# Designing a minibinder for an HxlR family regulator

The target is an HxlR family transcriptional regulator from Streptomycetaceae.

Target sequence: MTRSQAVNPNVCGVTAAIAVIDGKWKTSLLWLLEAGPHRPAELRRRLPGLSEKVLTQALREMESDGLVHREVHDVLPLKTVYSLTDFARRLSEALGPVSDLGHERLDRMAAEQAGQVELSAS

Starting binder: PTERERLRAARLDVLREIAQEIREAREAGDRKRARQLEHRHRHLYGQFFGDDPEMAALAQEPYEEAMQ

Modelled complex:
Amino acid sequence: MTRSQAVNPNVCGVTAAIAVIDGKWKTSLLWLLEAGPHRPAELRRRLPGLSEKVLTQALREMESDGLVHREVHDVLPLKTVYSLTDFARRLSEALGPVSDLGHERLDRMAAEQAGQVELSAS
Amino acid sequence: PTERERLRAARLDVLREIAQEIREAREAGDRKRARQLEHRHRHLYGQFFGDDPEMAALAQEPYEEAMQ
């Protein structure tokens, strides 16, 4: 399937960076893996509500986008471990200031909504 | 307890664990780690409870516990 007129997320560096964490669980996985390598079962235990199917798909996409390394140990039983790439560690650090700005905006919106509800109730 | 109540409890337990890590990082003077953990905590708060009004009302407690 080809989109000849769509905005290419790889044209802008910010757009390209956001595209690799675009998904419900990907930022959560990114920040969990900052603590070190994890097996899939460990990730699911720390993210209750994340199904095995959704986790597997998210990790495959993150591997394809260069965020995680997948290591399979040949010793039986076979064990798969995921860890962050260097690119993903640097991306995670870059997201901190962005998160700070996002939180400031969310706090302002919440305060404005509370003020509006108060005025309506009077 | 229902499956929904068990899920809510498990999510609150994860947030409490991170809150303990935040307190430990602050006591150690590790400001970079504490800030990273605070971002993780607030992100998971929204991930777990941000789009469910019933669960979102319950989620405000874990943030307050992280600050104690």
């Amino acid at each position: 399937m080809t989109r000849s007129q769509a905005v290419n997320p790889n044209v802008c560096g910010v757009t390209a960076a956001i595209a690799v964490i675009d998904g419900k669980w990907k930022t959560s996985l990114l920040w969990l893996l900052e603590a070190g390598p994890h097996r899939p079962a460990e990730l699911r235990r720390r993210l209750p509500g994340l199904s095995e199917k959704v986790l597997t798909q998210a990790l495959r996409e993150m591997e394809s986008d260069g965020l995680v390394h997948r290591e399979v140990h040949d010793v039986l039983p076979l064990k798969t471990v995921y860890s962050l790439t260097d690119f993903a560690r640097r991306l995670s650090e870059a997201l901190g200031p962005v998160s700070d700005l996002g939180h400031e905006r969310l706090d302002r919106m919440a305060a404005e909504q509370a003020g509006q509800v108060e005025l309506s109730a009077s | 307890p229902t499956e929904r109540e068990r899920l809510r409890a498990a999510r609150l337990d994860v947030l409490r664990e991170i809150a303990q890590e935040i307190r430990e990082a602050r006591e150690a003077g590790d400001r970079k780690r504490a800030r990273q953990l605070e971002h993780r905590h607030r992100h998971l708060y929204g991930q777990f409870f941000g789009d469910d009004p019933e669960m979102a009302a319950l989620a405000q407690e874990p943030y307050e516990e992280a600050m104690q």

All structures and binding outcomes here come from computation, not from measurement.

## The contacts at target His103 and Pro48

What happens when Gln36Thr and Arg42Ala are made together in the binder's second helix? Gln36 only grazes target Glu34, while Arg42 rests against target His103 and forms a salt bridge with target Asp107.

Result: Predicted affinity is far lower, and no reliable bound structure emerges. Losing the arginine's contacts is a plausible cause, but this variant cannot separate the two substitutions.

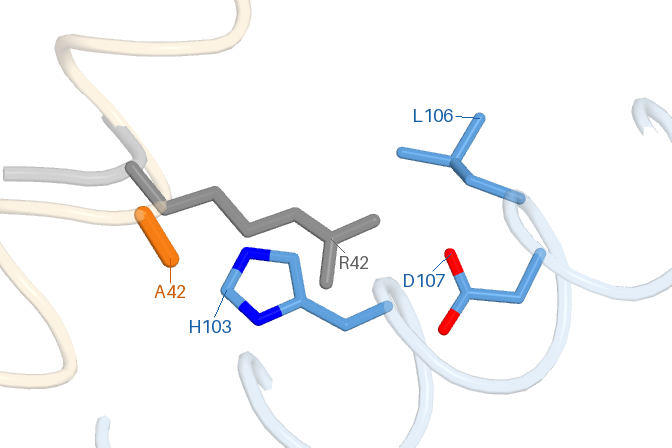
Arg42Ala, laid onto the earlier design's pose near target His103, Leu106 and Asp107, with the old side chain gray, the new one orange and target residues blue. The close-ups each come from a single predicted structure, whose polar contacts are dashed; only those that persist from model to model count as bonds in the text.

How does Arg11Val fare in the first helix? Binder Arg11 lies against Pro48, in a target loop, and hydrogen-bonds to its backbone.

Result: The variant is predicted to bind much worse and cannot be placed on the target with confidence. Valine is short and has no side-chain donor, so it probably leaves the loop without an anchor.

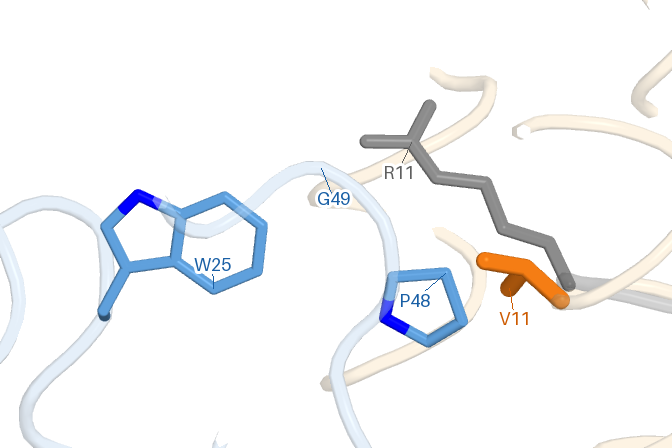
Arg11Val, laid onto the earlier design's pose near target Trp25, Pro48 and Gly49.

What about Arg11Phe, which replaces the same contacts to target Pro48 with an aromatic ring?

Result: This is also expected to be a far weaker binder, again with no dependable pose. Since neither a small nor a large hydrophobic residue serves, arginine's hydrogen bond or charge likely matters more than its bulk.

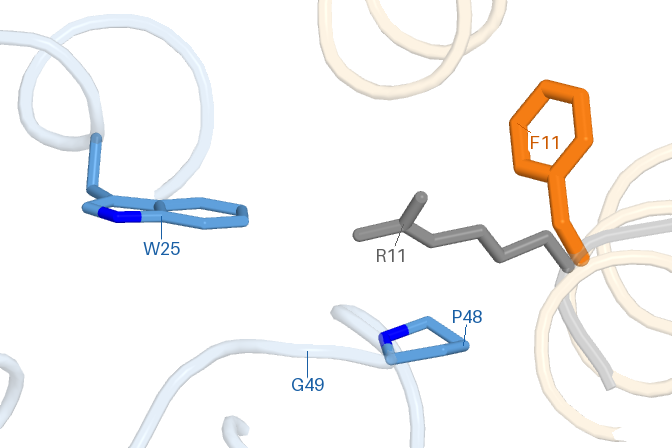
Arg11Phe beside target Trp25, Pro48 and Gly49.

## The second helix and the surface around target Trp31

What does His39Arg do? Binder His39 sits against target Trp31 and Gly96 and hydrogen-bonds to target Asp100.

Result: Predicted affinity is much higher, and the variant becomes the best design so far. Arg39 keeps the packing, forms a salt bridge with Asp100 and adds a hydrogen bond to the Gly96 backbone. A longer, reliably positive side chain seems well suited to lying along the tryptophan while reaching the acid.

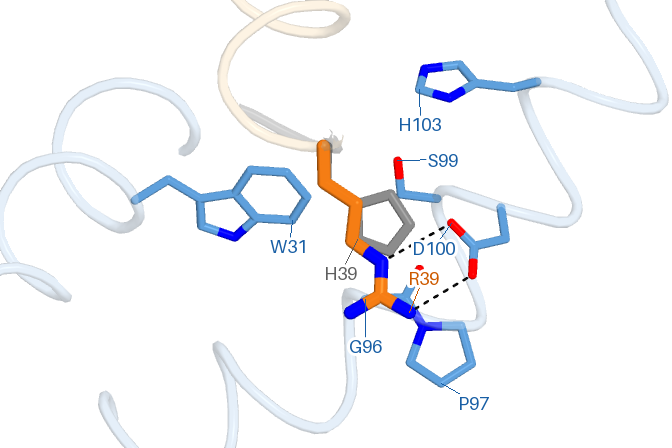
His39Arg among target Trp31, Gly96, Pro97, Ser99, Asp100 and His103.

How does Phe48Leu affect the binder's second helix, where Phe48 nestles against target Leu47 and Pro48?

Result: It comes out behind the best design so far in the prediction. Leu48 touches target Trp25 instead, which suggests that the smaller side chain cannot cover the loop as the ring does.

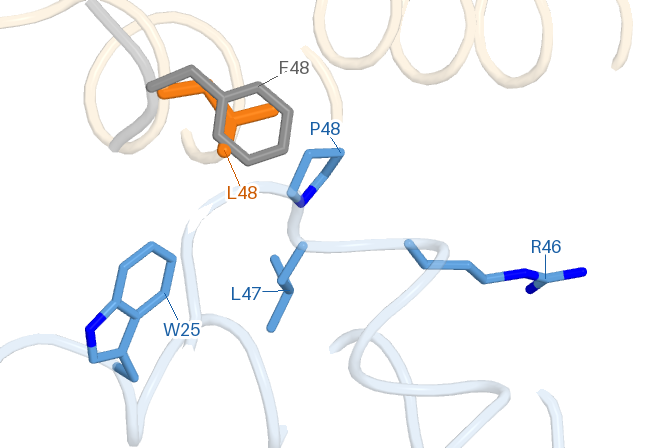
Phe48Leu near target Trp25, Arg46, Leu47 and Pro48.

Does Leu44Met make a difference? Binder Leu44 just brushes target Ser28 and Leu47.

Result: The substitution is predicted to be tolerated, with no clear gain, and is not kept. Flexible Met44 packs against target Ser28, Leu32 and Leu47, so added contact alone need not improve a design.

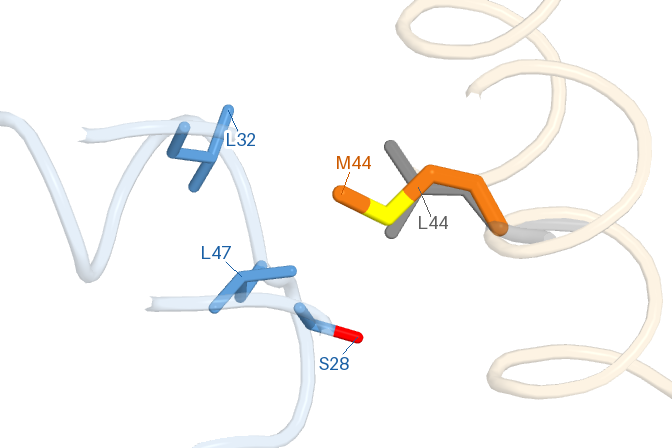
Leu44Met facing target Ser28, Leu32 and Leu47.

What follows from Arg40Leu? In the best design so far, binder Arg40 hydrogen-bonds to the backbone of target Trp31.

Result: The variant is predicted to bind better and is carried forward. Leu40 packs against target Trp31 and Leu32, a nonpolar patch that probably suits it better than a charge. Elsewhere, binder Glu17 and Glu21 gain salt bridges to target Arg46, and binder Gln36 settles against target Glu34. These contacts may share in the gain.

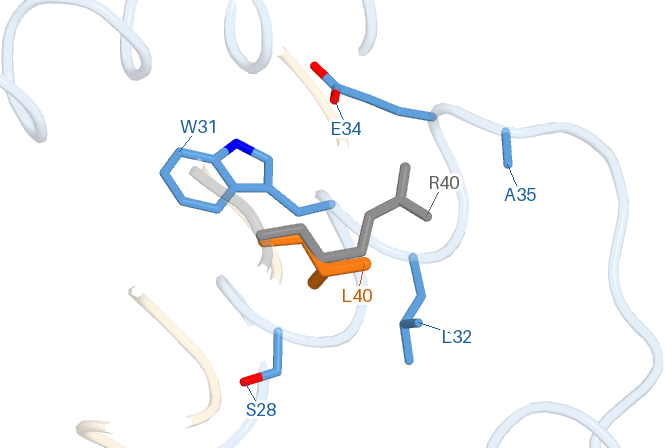
Arg40Leu with target Ser28, Trp31, Leu32, Glu34 and Ala35.

Does the charge reversal Arg31Glu matter? Binder Arg31, also in the second helix, has no lasting contact with the target.

Result: Predicted affinity is about the same, and Arg31 stays. The glutamate makes no steady contact either, which likely explains the indifference.

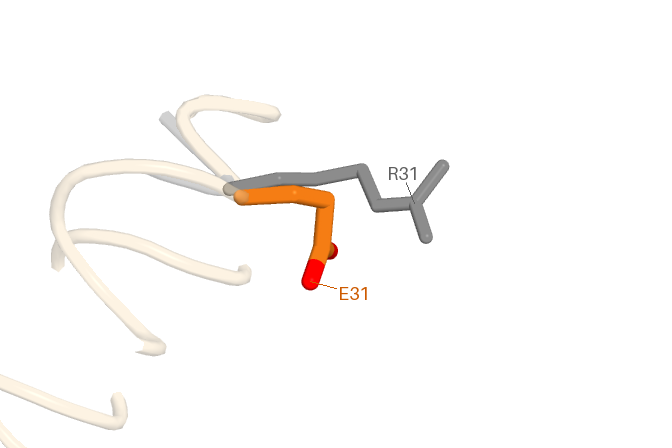
Arg31Glu, with no target residue close enough to draw.

## The first helix and positions away from the target

How does the first helix respond to Val14Trp? Binder Val14 tucks against target Arg46 and Pro48.

Result: The substitution is predicted to be very damaging. Trp14 touches Arg46 and hydrogen-bonds to its backbone, but no longer meets Pro48. The salt bridges from binder Glu17 to target Arg45 and Arg46 disappear, as does the one from binder Glu21 to Arg46. The bulky ring probably disturbs the close fit they need.

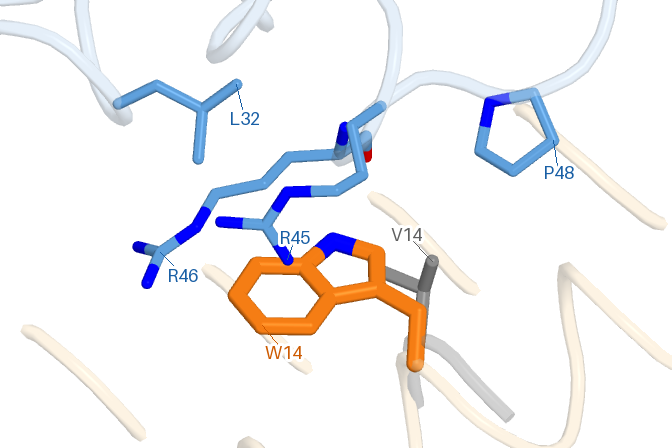
Val14Trp beside target Leu32, Arg45, Arg46 and Pro48.

What comes of pairing Tyr45Arg, in the second helix, with Pro62Ala, in the third? Neither original binder residue touches the target consistently.

Result: The pair comes out ahead in the prediction, giving a new best design so far. Neither new residue makes steady contact, though binder Arg33 now rests on target Ala35. The contacts do not really explain the gain. Replacing a proline might steady the third helix, but neither substitution can be credited alone.

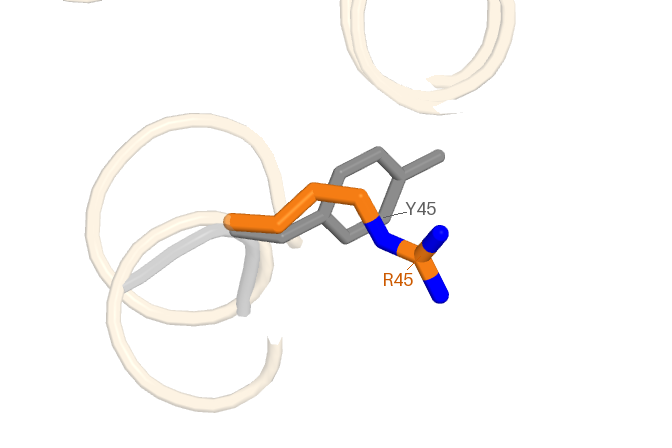
Tyr45Arg, with no target residue near enough to show.

What is the effect of Glu17Leu? Binder Glu17, in the first helix, forms salt bridges with target Arg45 and Arg46.

Result: Predicted affinity is far lower. The binder adopts a different pose, with Leu17 against target Phe87, Arg90 and Leu91. Leucine cannot pair with the arginines, so the acid probably helps hold the original arrangement.

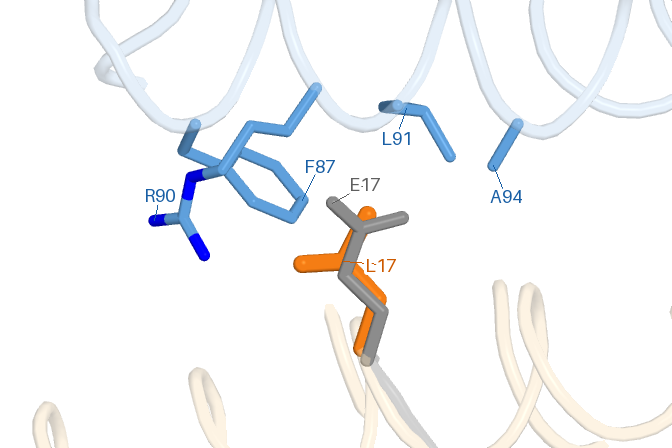
Glu17Leu near target Phe87, Arg90, Leu91 and Ala94, with the old binder laid onto the new pose.

And Ala10Glu, where binder Ala10 lies against target Pro48?

Result: The variant is predicted to bind about as well and is not adopted. Glu10 still touches the proline, presumably through its carbon stem, and gains no charged partner.

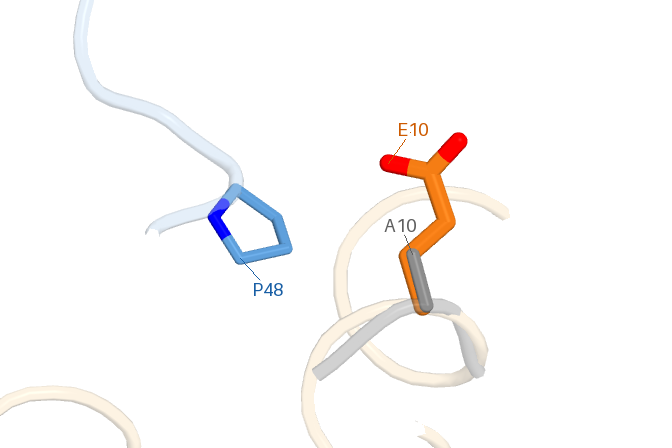
Ala10Glu next to target Pro48.

## The second helix from position 39 to 48

How does Arg42Lys compare? In the best design so far, binder Arg42 packs against target His103 and hydrogen-bonds to it.

Result: Predicted affinity is essentially unchanged, and arginine is retained. Lys42 keeps the packing without the hydrogen bond, suggesting that a long, positive side chain is enough here.

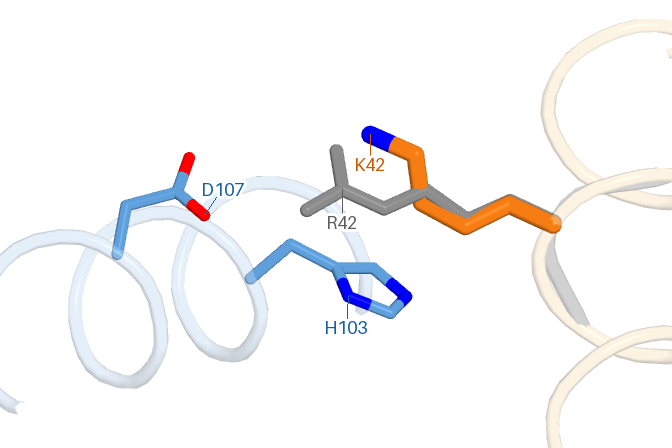
Arg42Lys near target His103 and Asp107.

What do Arg39Gly and Phe48Trp do together? Binder Arg39 lies on target Trp31 and Gly96 and pairs with target Asp100, while binder Phe48 covers target Leu47 and Pro48.

Result: The variant is expected to be a much weaker binder. Trp48 keeps the loop contacts, but Gly39 scarcely reaches Trp31 and has no salt bridge. Binder Arg33 also loses target Ala35, and binder Gln47 loses target Trp25. Glycine, which tends to loosen helices, is the likelier cause, although neither substitution is tested alone.

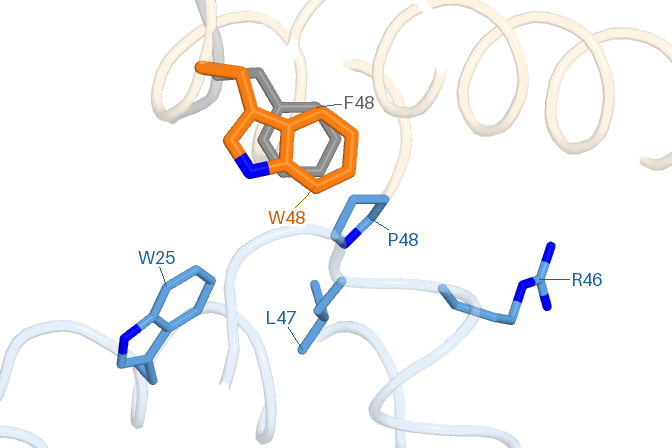
Phe48Trp near target Trp25, Arg46, Leu47 and Pro48, with the old binder laid onto the new pose.

What does Leu40Ala change, given that binder Leu40 sits on target Trp31 and Leu32?

Result: The prediction puts it behind the best design so far. Ala40 touches only Trp31, and binder Arg33 leaves target Ala35. A methyl group seems too small to cover the patch.

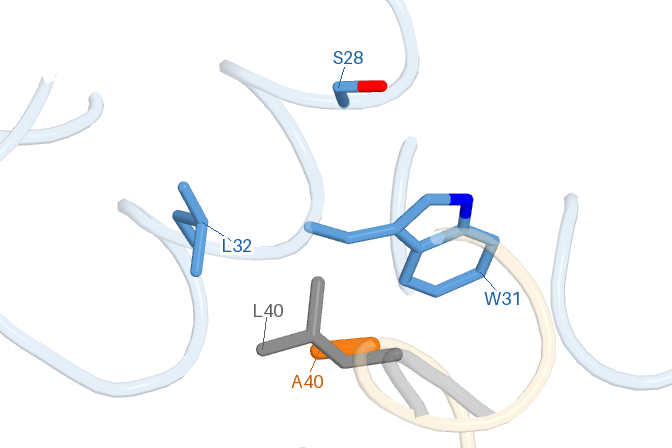
Leu40Ala facing target Ser28, Trp31 and Leu32.

How does Leu40Glu do at the same site against target Trp31 and Leu32?

Result: It is predicted to bind worse. Glu40 keeps Leu32 and forms a salt bridge with target Arg46, but loses Trp31. Binder Ile18 gains contact with Arg46, while binder Arg33 loses target Ala35. With arginine, alanine and glutamate all trailing leucine, this position appears to favor a sizable nonpolar side chain.

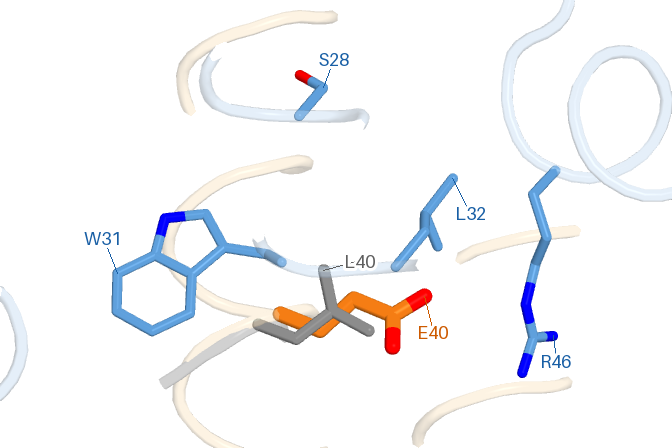
Leu40Glu among target Ser28, Trp31, Leu32 and Arg46.

## What this target wants from a binder

The best design overall carries His39Arg, Arg40Leu, Tyr45Arg and Pro62Ala. It has a confidently modelled interface and is predicted to bind far better than the starting binder.

Final sequence: PTERERLRAARLDVLREIAQEIREAREAGDRKRARQLERLHRHLRGQFFGDDPEMAALAQEAYEEAMQ

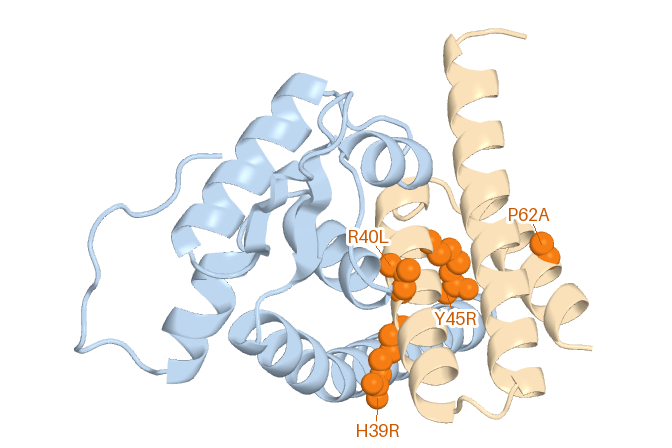
The final complex, with the target pale blue, the binder pale orange and side chains that differ from the start as orange spheres.

On the binder's second helix, the predictions favor arginine at 39, reaching past target Trp31 to Asp100, and leucine at 40, covering target Trp31 and Leu32. They prefer phenylalanine to leucine at 48, against target Leu47 and Pro48, and accept either arginine or lysine at 42. Binder His43 and Gln47 hydrogen-bond to target Ser28, but neither is varied.

On the first helix, they favor arginine at 11 for the backbone of target Pro48, compact valine at 14, and glutamate at 17 facing target Arg45 and Arg46. Binder positions 10, 31 and 44 tolerate the alternatives tried, while Arg45 and Ala62 in the binder are favored as a pair.

The predictions argue against hydrophobic replacements at binder positions 11 and 17, a bulky ring at 14, and small or charged residues at 40. Removing the long side chains at 39 or 42 also looks risky, though that evidence comes only from paired substitutions.